Mutating a minibinder against a SnoaL-like domain-containing protein

The target was a SnoaL-like domain-containing protein from Actinomycetes.

Target sequence: MATPVTSLDQLNLAFADRFNARDLDGLMALNVDDVVFVPAPGQPVQGEAAVRGALEQFLGLNLPISMVVRHVFQSGSTSLAIADWTITGTGPDGSEIALAGTTADVAAYDEEHGWRYVIDNPFGTA

Starting binder: SRLRARLKFGEIQIINGFRELIEEFGLDEEELEFLRRNFREIKRFVRENIEKLSSEEMERAIEERMREVRRSLEEFRRRRGR

Co-folded model of the target and the binder:
């Protein structure tokens, strides 16, 4: 089972590590049960199956994610994380893939689970 | 832009459909080229219709077209004794 994230500045990096390990269960473990995931600008999904399905589409590109944390702002047990990410390379169909975005993620802390996403929004500036 | 993001979302959907087919069938080079040609037509459809269709309509239209390609691939393979 995935290890809880106990450091605020590691949440986005844990996402990248688990994404690159193709660890879908570990990715879901970074989310609260009722997380809102925004896989496209202005188009949120919610619920275990919907969020898992959306993450699988990104994993299905079979390319690594690169993520650089820009800012983390914390107010008590709530934080806002801003990170720049890219997914680049040659996809399974031979096409050139160049996806990028800047997140606007909201995370919450509890002692049992550590920091977890409440809103996972990889297109926060779009 | 929002339109650019929608084009990329459509591209992700198409790439995943392609990957699923190559994983399912074990295609030879001739079959792969058949698939590439048909998937290029889906990408062209997306570019030509992205301003005309909602995101939901586009997602459904892509799914329908990928199902058509799957059927065509199956027929192509059957004719070749595969």
């Amino acid at each position: 089972m995935a290890t809880p994230v106990t450091s605020l500045d590691q949440l986005n990096l844990a996402f990248a590590d688990r994404f690159n390990a193709r660890d879908l269960d570990g990715l879901m473990a970074l989310n609260v049960d009722d997380v809102v995931f925004v896989p496209a600008p202005g188009q949120p999904v919610q619920g275990e199956a919907a969020v898992r399905g959306a993450l699988e589409q990104f994993l299905g590109l079979n390319l690594p994610i690169s993520m650089v944390v820009r800012h983390v702002f914390q107010s008590g047990s709530t934080s806002l994380a801003i990170a720049d990410w890219t997914i680049t390379g040659t996809g399974p169909d031979g096409s050139e893939i160049a996806l990028a975005g800047t997140t606007a993620d909201v995370a919450a802390y509890d002692e049992e689970h550590g920091w977890r996403y409440v809103i996972d929004n990889p297109f926060g500036t779009a | 832009s929002r339109l650019r993001a929608r084009l990329k979302f459509g591209e992700i959907q198409i790439i995943n459909g392609f990957r699923e087919l190559i994983e399912e069938f074990g295609l030879d080079e001739e079959e792969l080229e058949f698939l590439r040609r048909n998937f290029r037509e889906i990408k062209r459809f997306v570019r030509e219709n992205i301003e005309k269709l909602s995101s939901e309509e586009m997602e459904r239209a892509i799914e329908e077209r990928m199902r058509e390609v799957r059927r065509s691939l199956e027929e192509f393979r059957r004719r070749r004794g595969r």

All structures and binding changes described here came from computation, and none was measured at the bench.

The starting binder served as the reference for the first variant, R19K. Binder R19, in helix 1, hydrogen-bonded to the backbone of target G60 and packed against G60 and P92. With R19K included, the binder was predicted to underperform the reference. The lysine kept neither contact and sat near the like charge of target R22. Losing arginine's longer reach and hydrogen bond probably hurt, and repulsion may have added to the cost.

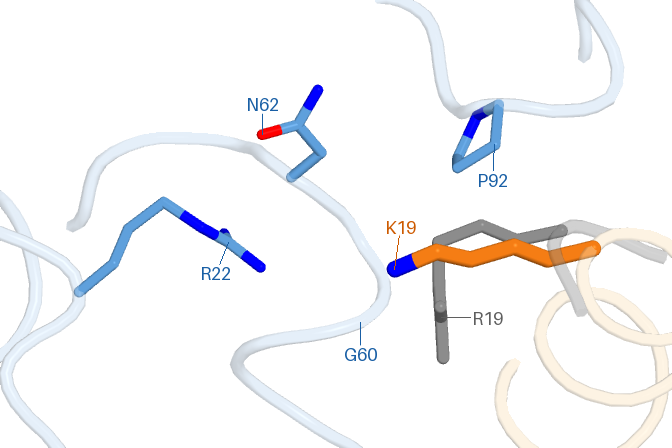
R19K near target R22, G60, N62 and P92, with the old side chain in gray, the new one in orange and target residues in blue. Throughout, dashed lines are the polar contacts of just the one model drawn; some don't hold up in repeat predictions, and the text doesn't count them.

The next variant combined R19I, I22T and S55N. Besides R19's hold on G60 and P92, binder I22 grazed target P92, and S55 in helix 3 hydrogen-bonded to target Q43. After these mutations, the predicted affinity was far lower. No reliable binding pose emerged. An isoleucine side chain cannot replace arginine's hydrogen bond, a plausible cause, though the three effects could not be separated.

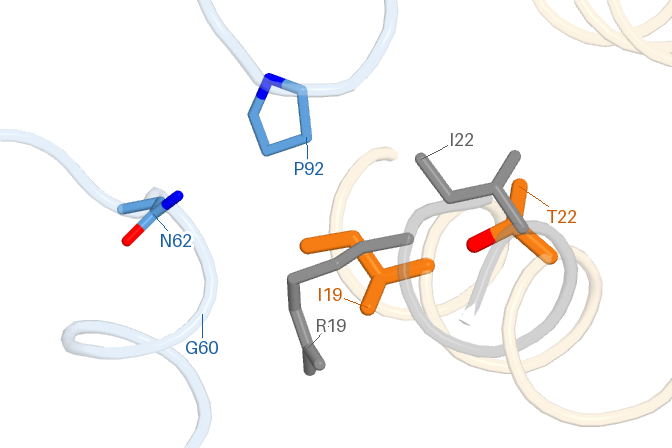
R19I and I22T with target G60, N62 and P92.

K43Y changed a helix 2 lysine that formed a salt bridge with target D93. For the binder carrying it, the modelled association was disfavored relative to the reference. Y43 still hydrogen-bonded to D93, but a neutral hydroxyl was apparently a poor substitute for a positive charge beside this carboxylate.

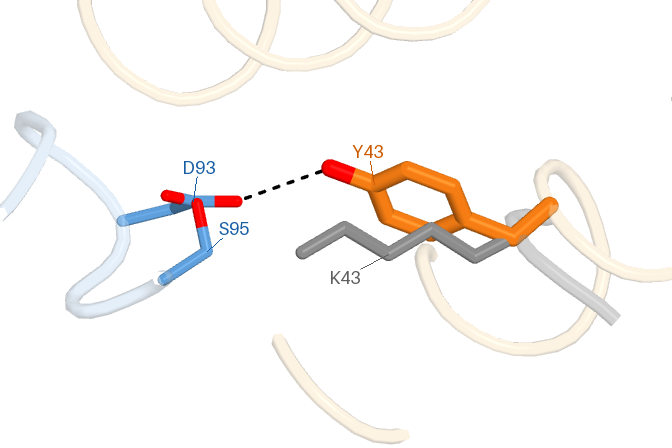
K43Y with target D93 and S95.

N16K, F34R and V69A were made together. Binder N16 hydrogen-bonded to the backbone of target Q57 and packed against Q57 and G60, while F34 in helix 2 and V69 in helix 3 had no lasting contact with the target. The prediction marked this set as strongly affinity-reducing. The binder could not be placed with confidence. A long lysine may have fitted badly where the short amide met the backbone, or F34R may have disturbed the binder's own fold.

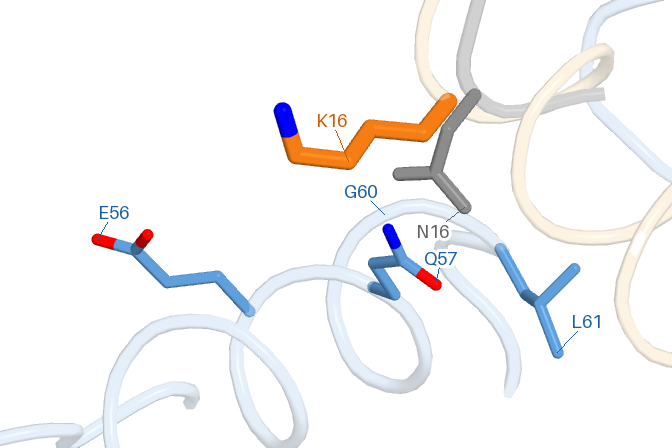
N16K with target E56, Q57, G60 and L61.

Another variant carried Q13H, I15G and K43E. Binder Q13 only brushed target Q57, I15 packed against L61, P92, D93 and I97, and K43 paired with D93. Together the mutations were expected to weaken binding sharply. The complex had no dependable geometry. Glycine removes a packing side chain and tends to loosen a helix, and glutamate would put a negative charge near D93, so either could have contributed.

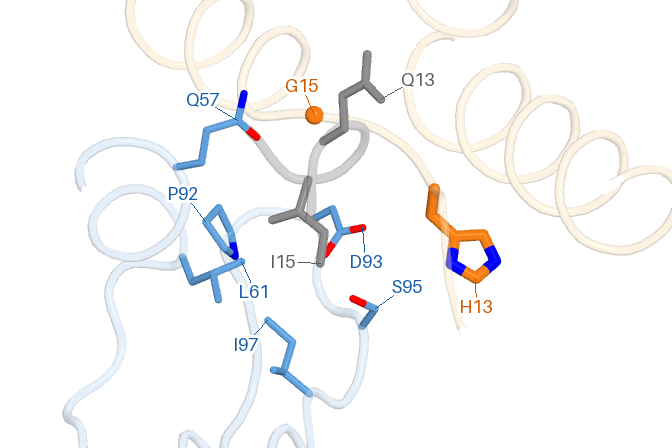
I15G and Q13H, laid onto the earlier design's pose, with target Q57, L61, P92, D93 and I97.

F9R replaced a helix 1 phenylalanine that rested on target A40. With this mutation in place, the binder was predicted to outbind the reference. R9 hydrogen-bonded to target Q43, while binder S55 lost its own bond to that residue. The longer, polar side chain may have engaged this loop better than phenylalanine did, although a swap of hydrogen bonds did not fully explain the gain. The F9R variant became the reference.

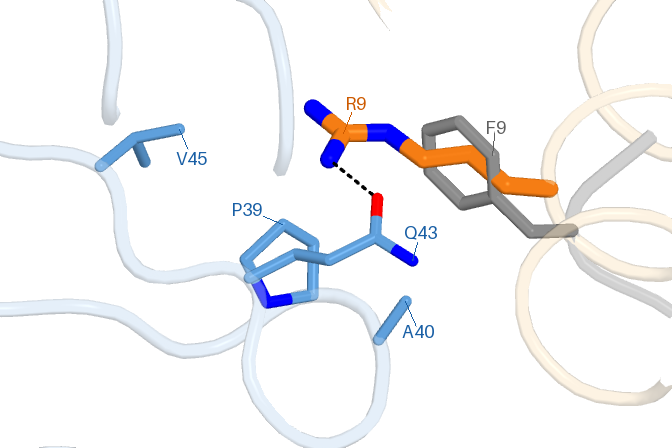
F9R with target P39, A40, Q43 and V45.

I15A shortened the binder side chain that lay against target L61, P92, D93 and I97. After this mutation, the computed affinity was lower. A15 no longer reached I97 and only skimmed the other residues. Binder K8 gained a hydrogen bond to the backbone of target A98, but this apparently did not make up for leaving a largely hydrophobic patch underfilled.

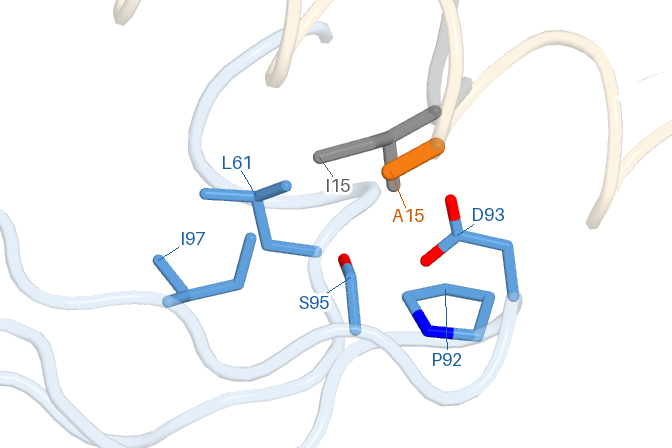
I15A with target L61, P92, D93 and I97.

I12V, F18Y and I22S were then combined in helix 1. Binder I12 nestled against target Q57, F58, L61 and L99, F18 lay on P92 and D93, and I22 had marginal contact with P92. For this variant, the modelled association was heavily disfavored relative to the reference. No convincing pose was found. Valine may have been too small for the hydrophobic site around position 12, but the added hydroxyls at 18 and 22 could also have mattered.

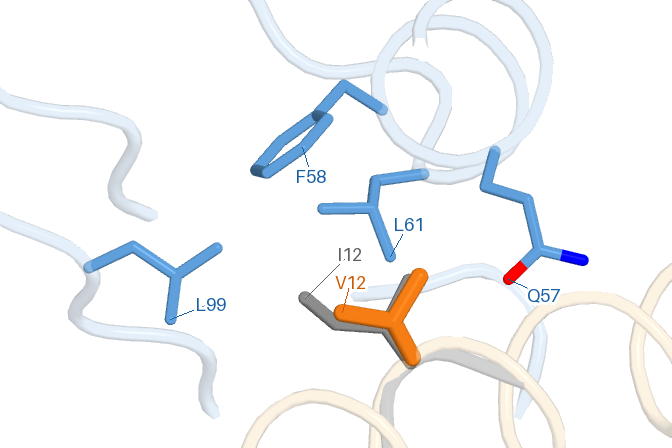
I12V, laid onto the earlier design's pose, with target Q57, F58, L61 and L99.

The following variant carried I12D, Q13L and R19L. Binder I12 sat against target Q57, F58, L61 and L99, Q13 was just within reach of Q57, and R19 held G60 and P92. The computed verdict on the combination was strongly affinity-reducing. Its placement on the target was uncertain. Burying an aspartate among hydrophobic side chains is costly, and leucine cannot supply R19's hydrogen bond, making both likely contributors.

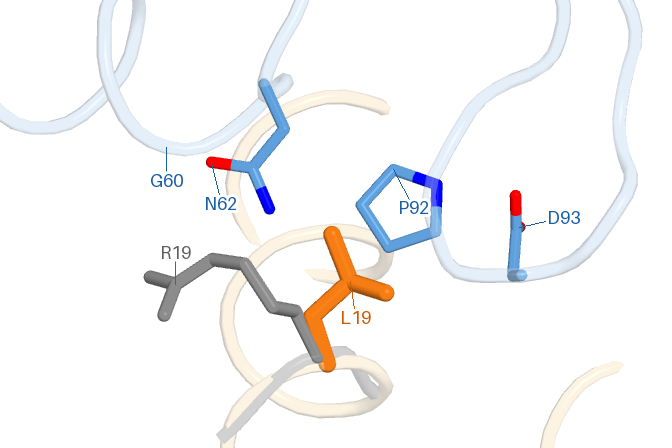
R19L, laid onto the earlier design's pose, with target G60, N62, P92 and D93.

K8M changed a helix 1 lysine that, in the reference, made only glancing contact with target A98 and L99. The mutation was expected to improve binding. M8 packed against target L99 and F123, although binder I15 lost its packing on D93. Methionine is flexible like lysine but uncharged, which probably let it settle onto these nonpolar side chains. K8M was carried forward with F9R in the new reference.

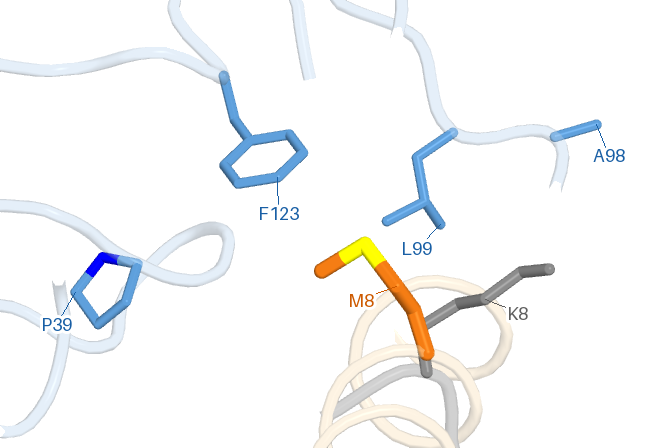
K8M with target P39, A98, L99 and F123.

F18N removed the binder ring that covered target P92 and D93. With F18N included, the binder was predicted to fall short of the reference. N18 kept only a faint contact with D93, and the pose shifted. Binder R2, A5 and R6 gained packing on target A126, F123 and P41, respectively, but the bond from R9 to Q43 and the salt bridge from K43 to D93 were lost. The ring seemed to help hold the whole binder in position.

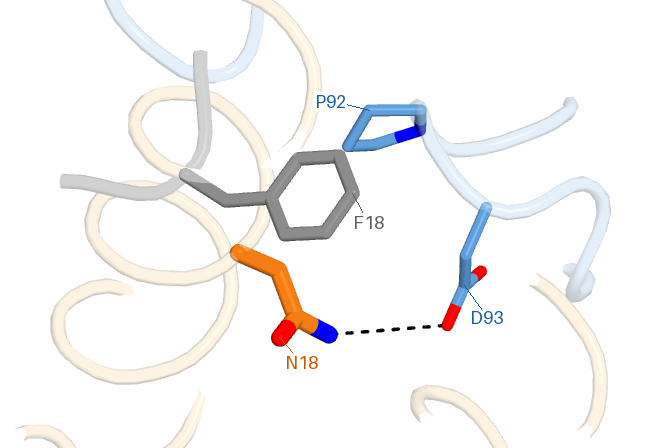
F18N with target P92 and D93.

R2H, R9Y and E11I were introduced together in helix 1. Binder R2 grazed target G42, R9 packed on A40 and hydrogen-bonded to Q43, and E11 had no persistent target contact. After these mutations, the predicted affinity was higher. H2 packed on target P41, Y9 lay against P39, A40 and F58, and I11 stayed clear of the target. Binder A5, I15 and S55 also gained packing on target F123, D93 and Q43, respectively. Rings pack well against prolines, which may have helped, but no single mutation could be credited. All three joined K8M in the new reference.

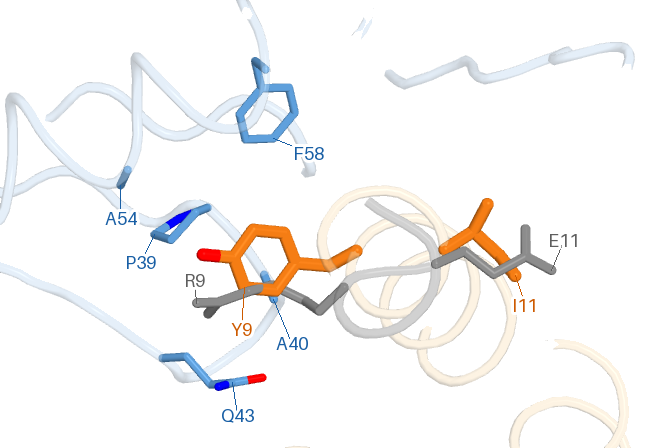
R9Y and E11I with target P39, A40, Q43, A54 and F58.

Q13L was next tested alone, at a binder position that only brushed target Q57. For the binder carrying it, the modelled association was on par with the reference. L13 packed on Q57, and binder N16 gained a further hydrogen bond to that residue. These additions brought no clear benefit, perhaps because position 13 lay at the rim of the interface, and the mutation was not kept. The result suggested that Q13L had not driven the loss seen alongside I12D and R19L.

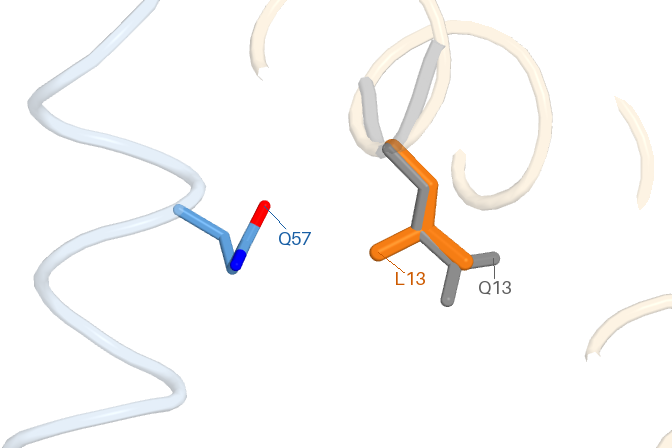
Q13L with target Q57.

I12L, N16P and I22K made up the next variant. Binder I12 packed against target Q57, F58, L61 and L99, N16 bonded to the Q57 backbone and packed on Q57 and G60, and I22 lay at the edge of P92. The prediction classed this trio as strongly affinity-reducing. It gave no trustworthy pose. Proline would remove N16's hydrogen bond and could kink the main binding helix, so it was the likeliest cause, though it was never tested alone.

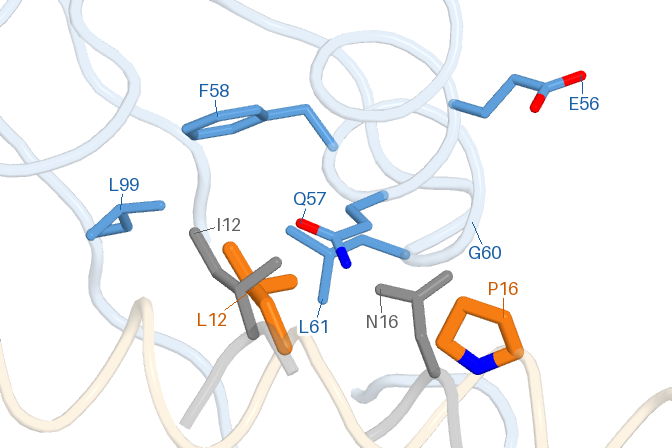
I12L and N16P with target E56, Q57, F58, G60, L61 and L99.

V69A trimmed a helix 3 residue that had no stable contact with the target. It was expected to leave binding essentially as it was. A69 likewise stayed away from the interface, and the reference was retained. This pointed to N16K or F34R as the more probable source of the earlier loss in the variant that included V69A.

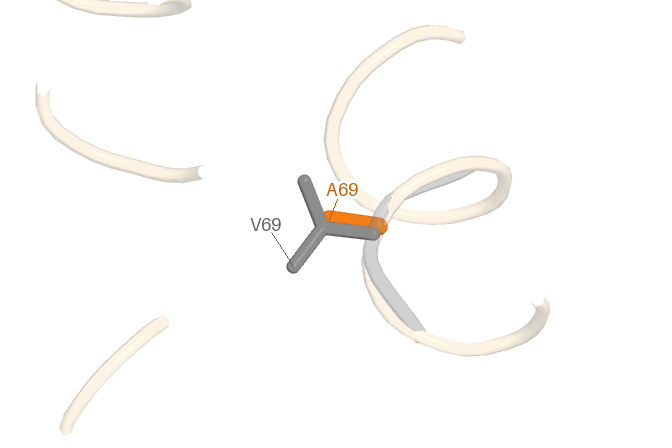
V69A, with no target residue close enough to be drawn.

S55A removed the hydroxyl of a binder serine that hydrogen-bonded to and packed against target Q43. With S55A included, the binder was predicted to track the reference closely. A55 kept the packing without the hydrogen bond, suggesting that this bond was worth little, perhaps because water could replace it. The mutation was not carried forward.

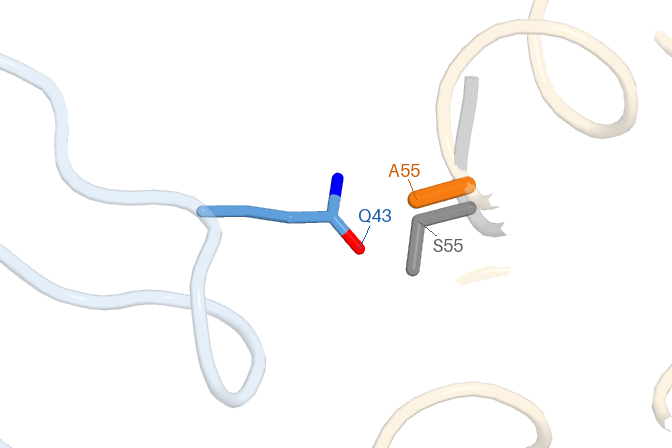
S55A with target Q43.

The best design overall carried R2H, K8M, F9Y (by way of F9R) and E11I. It was predicted to bind far better than the starting binder, with a confidently modelled interface.

Final binder: SHLRARLMYGIIQIINGFRELIEEFGLDEEELEFLRRNFREIKRFVRENIEKLSSEEMERAIEERMREVRRSLEEFRRRRGR

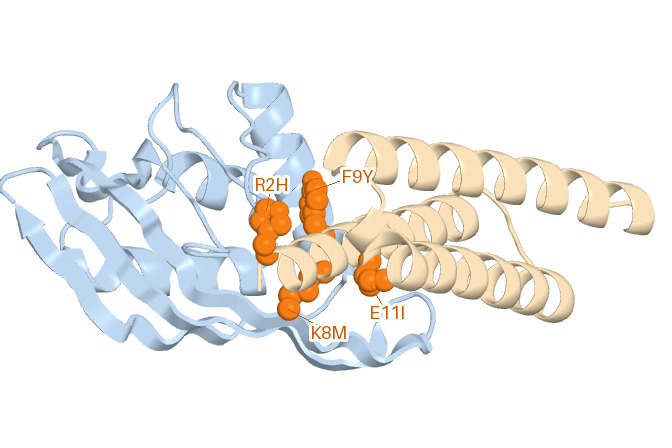
The whole final complex, with the target in pale blue, the binder in pale orange and the side chains that differ from the start as orange spheres.

Against this target, the predictions favored an intact helix 1 with substantial nonpolar side chains on its binding face: methionine at 8 against target L99, A100 and F123, isoleucine at 15 against L61 and I97, and phenylalanine at 18 over P92. Isoleucine at 12 sat centrally against target F58, L61 and L99, and every variant that changed it fared badly, though always with other mutations present. Along the target's P39 to Q43 loop, arginine at 9 was preferred to phenylalanine, and tyrosine at 9 with histidine at 2 did better still as part of a set with E11I.

The favored polar contacts were arginine at 19 to the target's G60 backbone and lysine at 43 to D93, with asparagine at 16 to the Q57 backbone supported only by combined variants. Binder positions 13, 55 and 69 tolerated the single mutations tried. The predictions argued against shrinking binder residues 15 or 18, removing the positive charge at 43, or replacing R19, even with lysine. Less directly, they also argued against a charge at 12 and against glycine or proline in the middle of the binding face.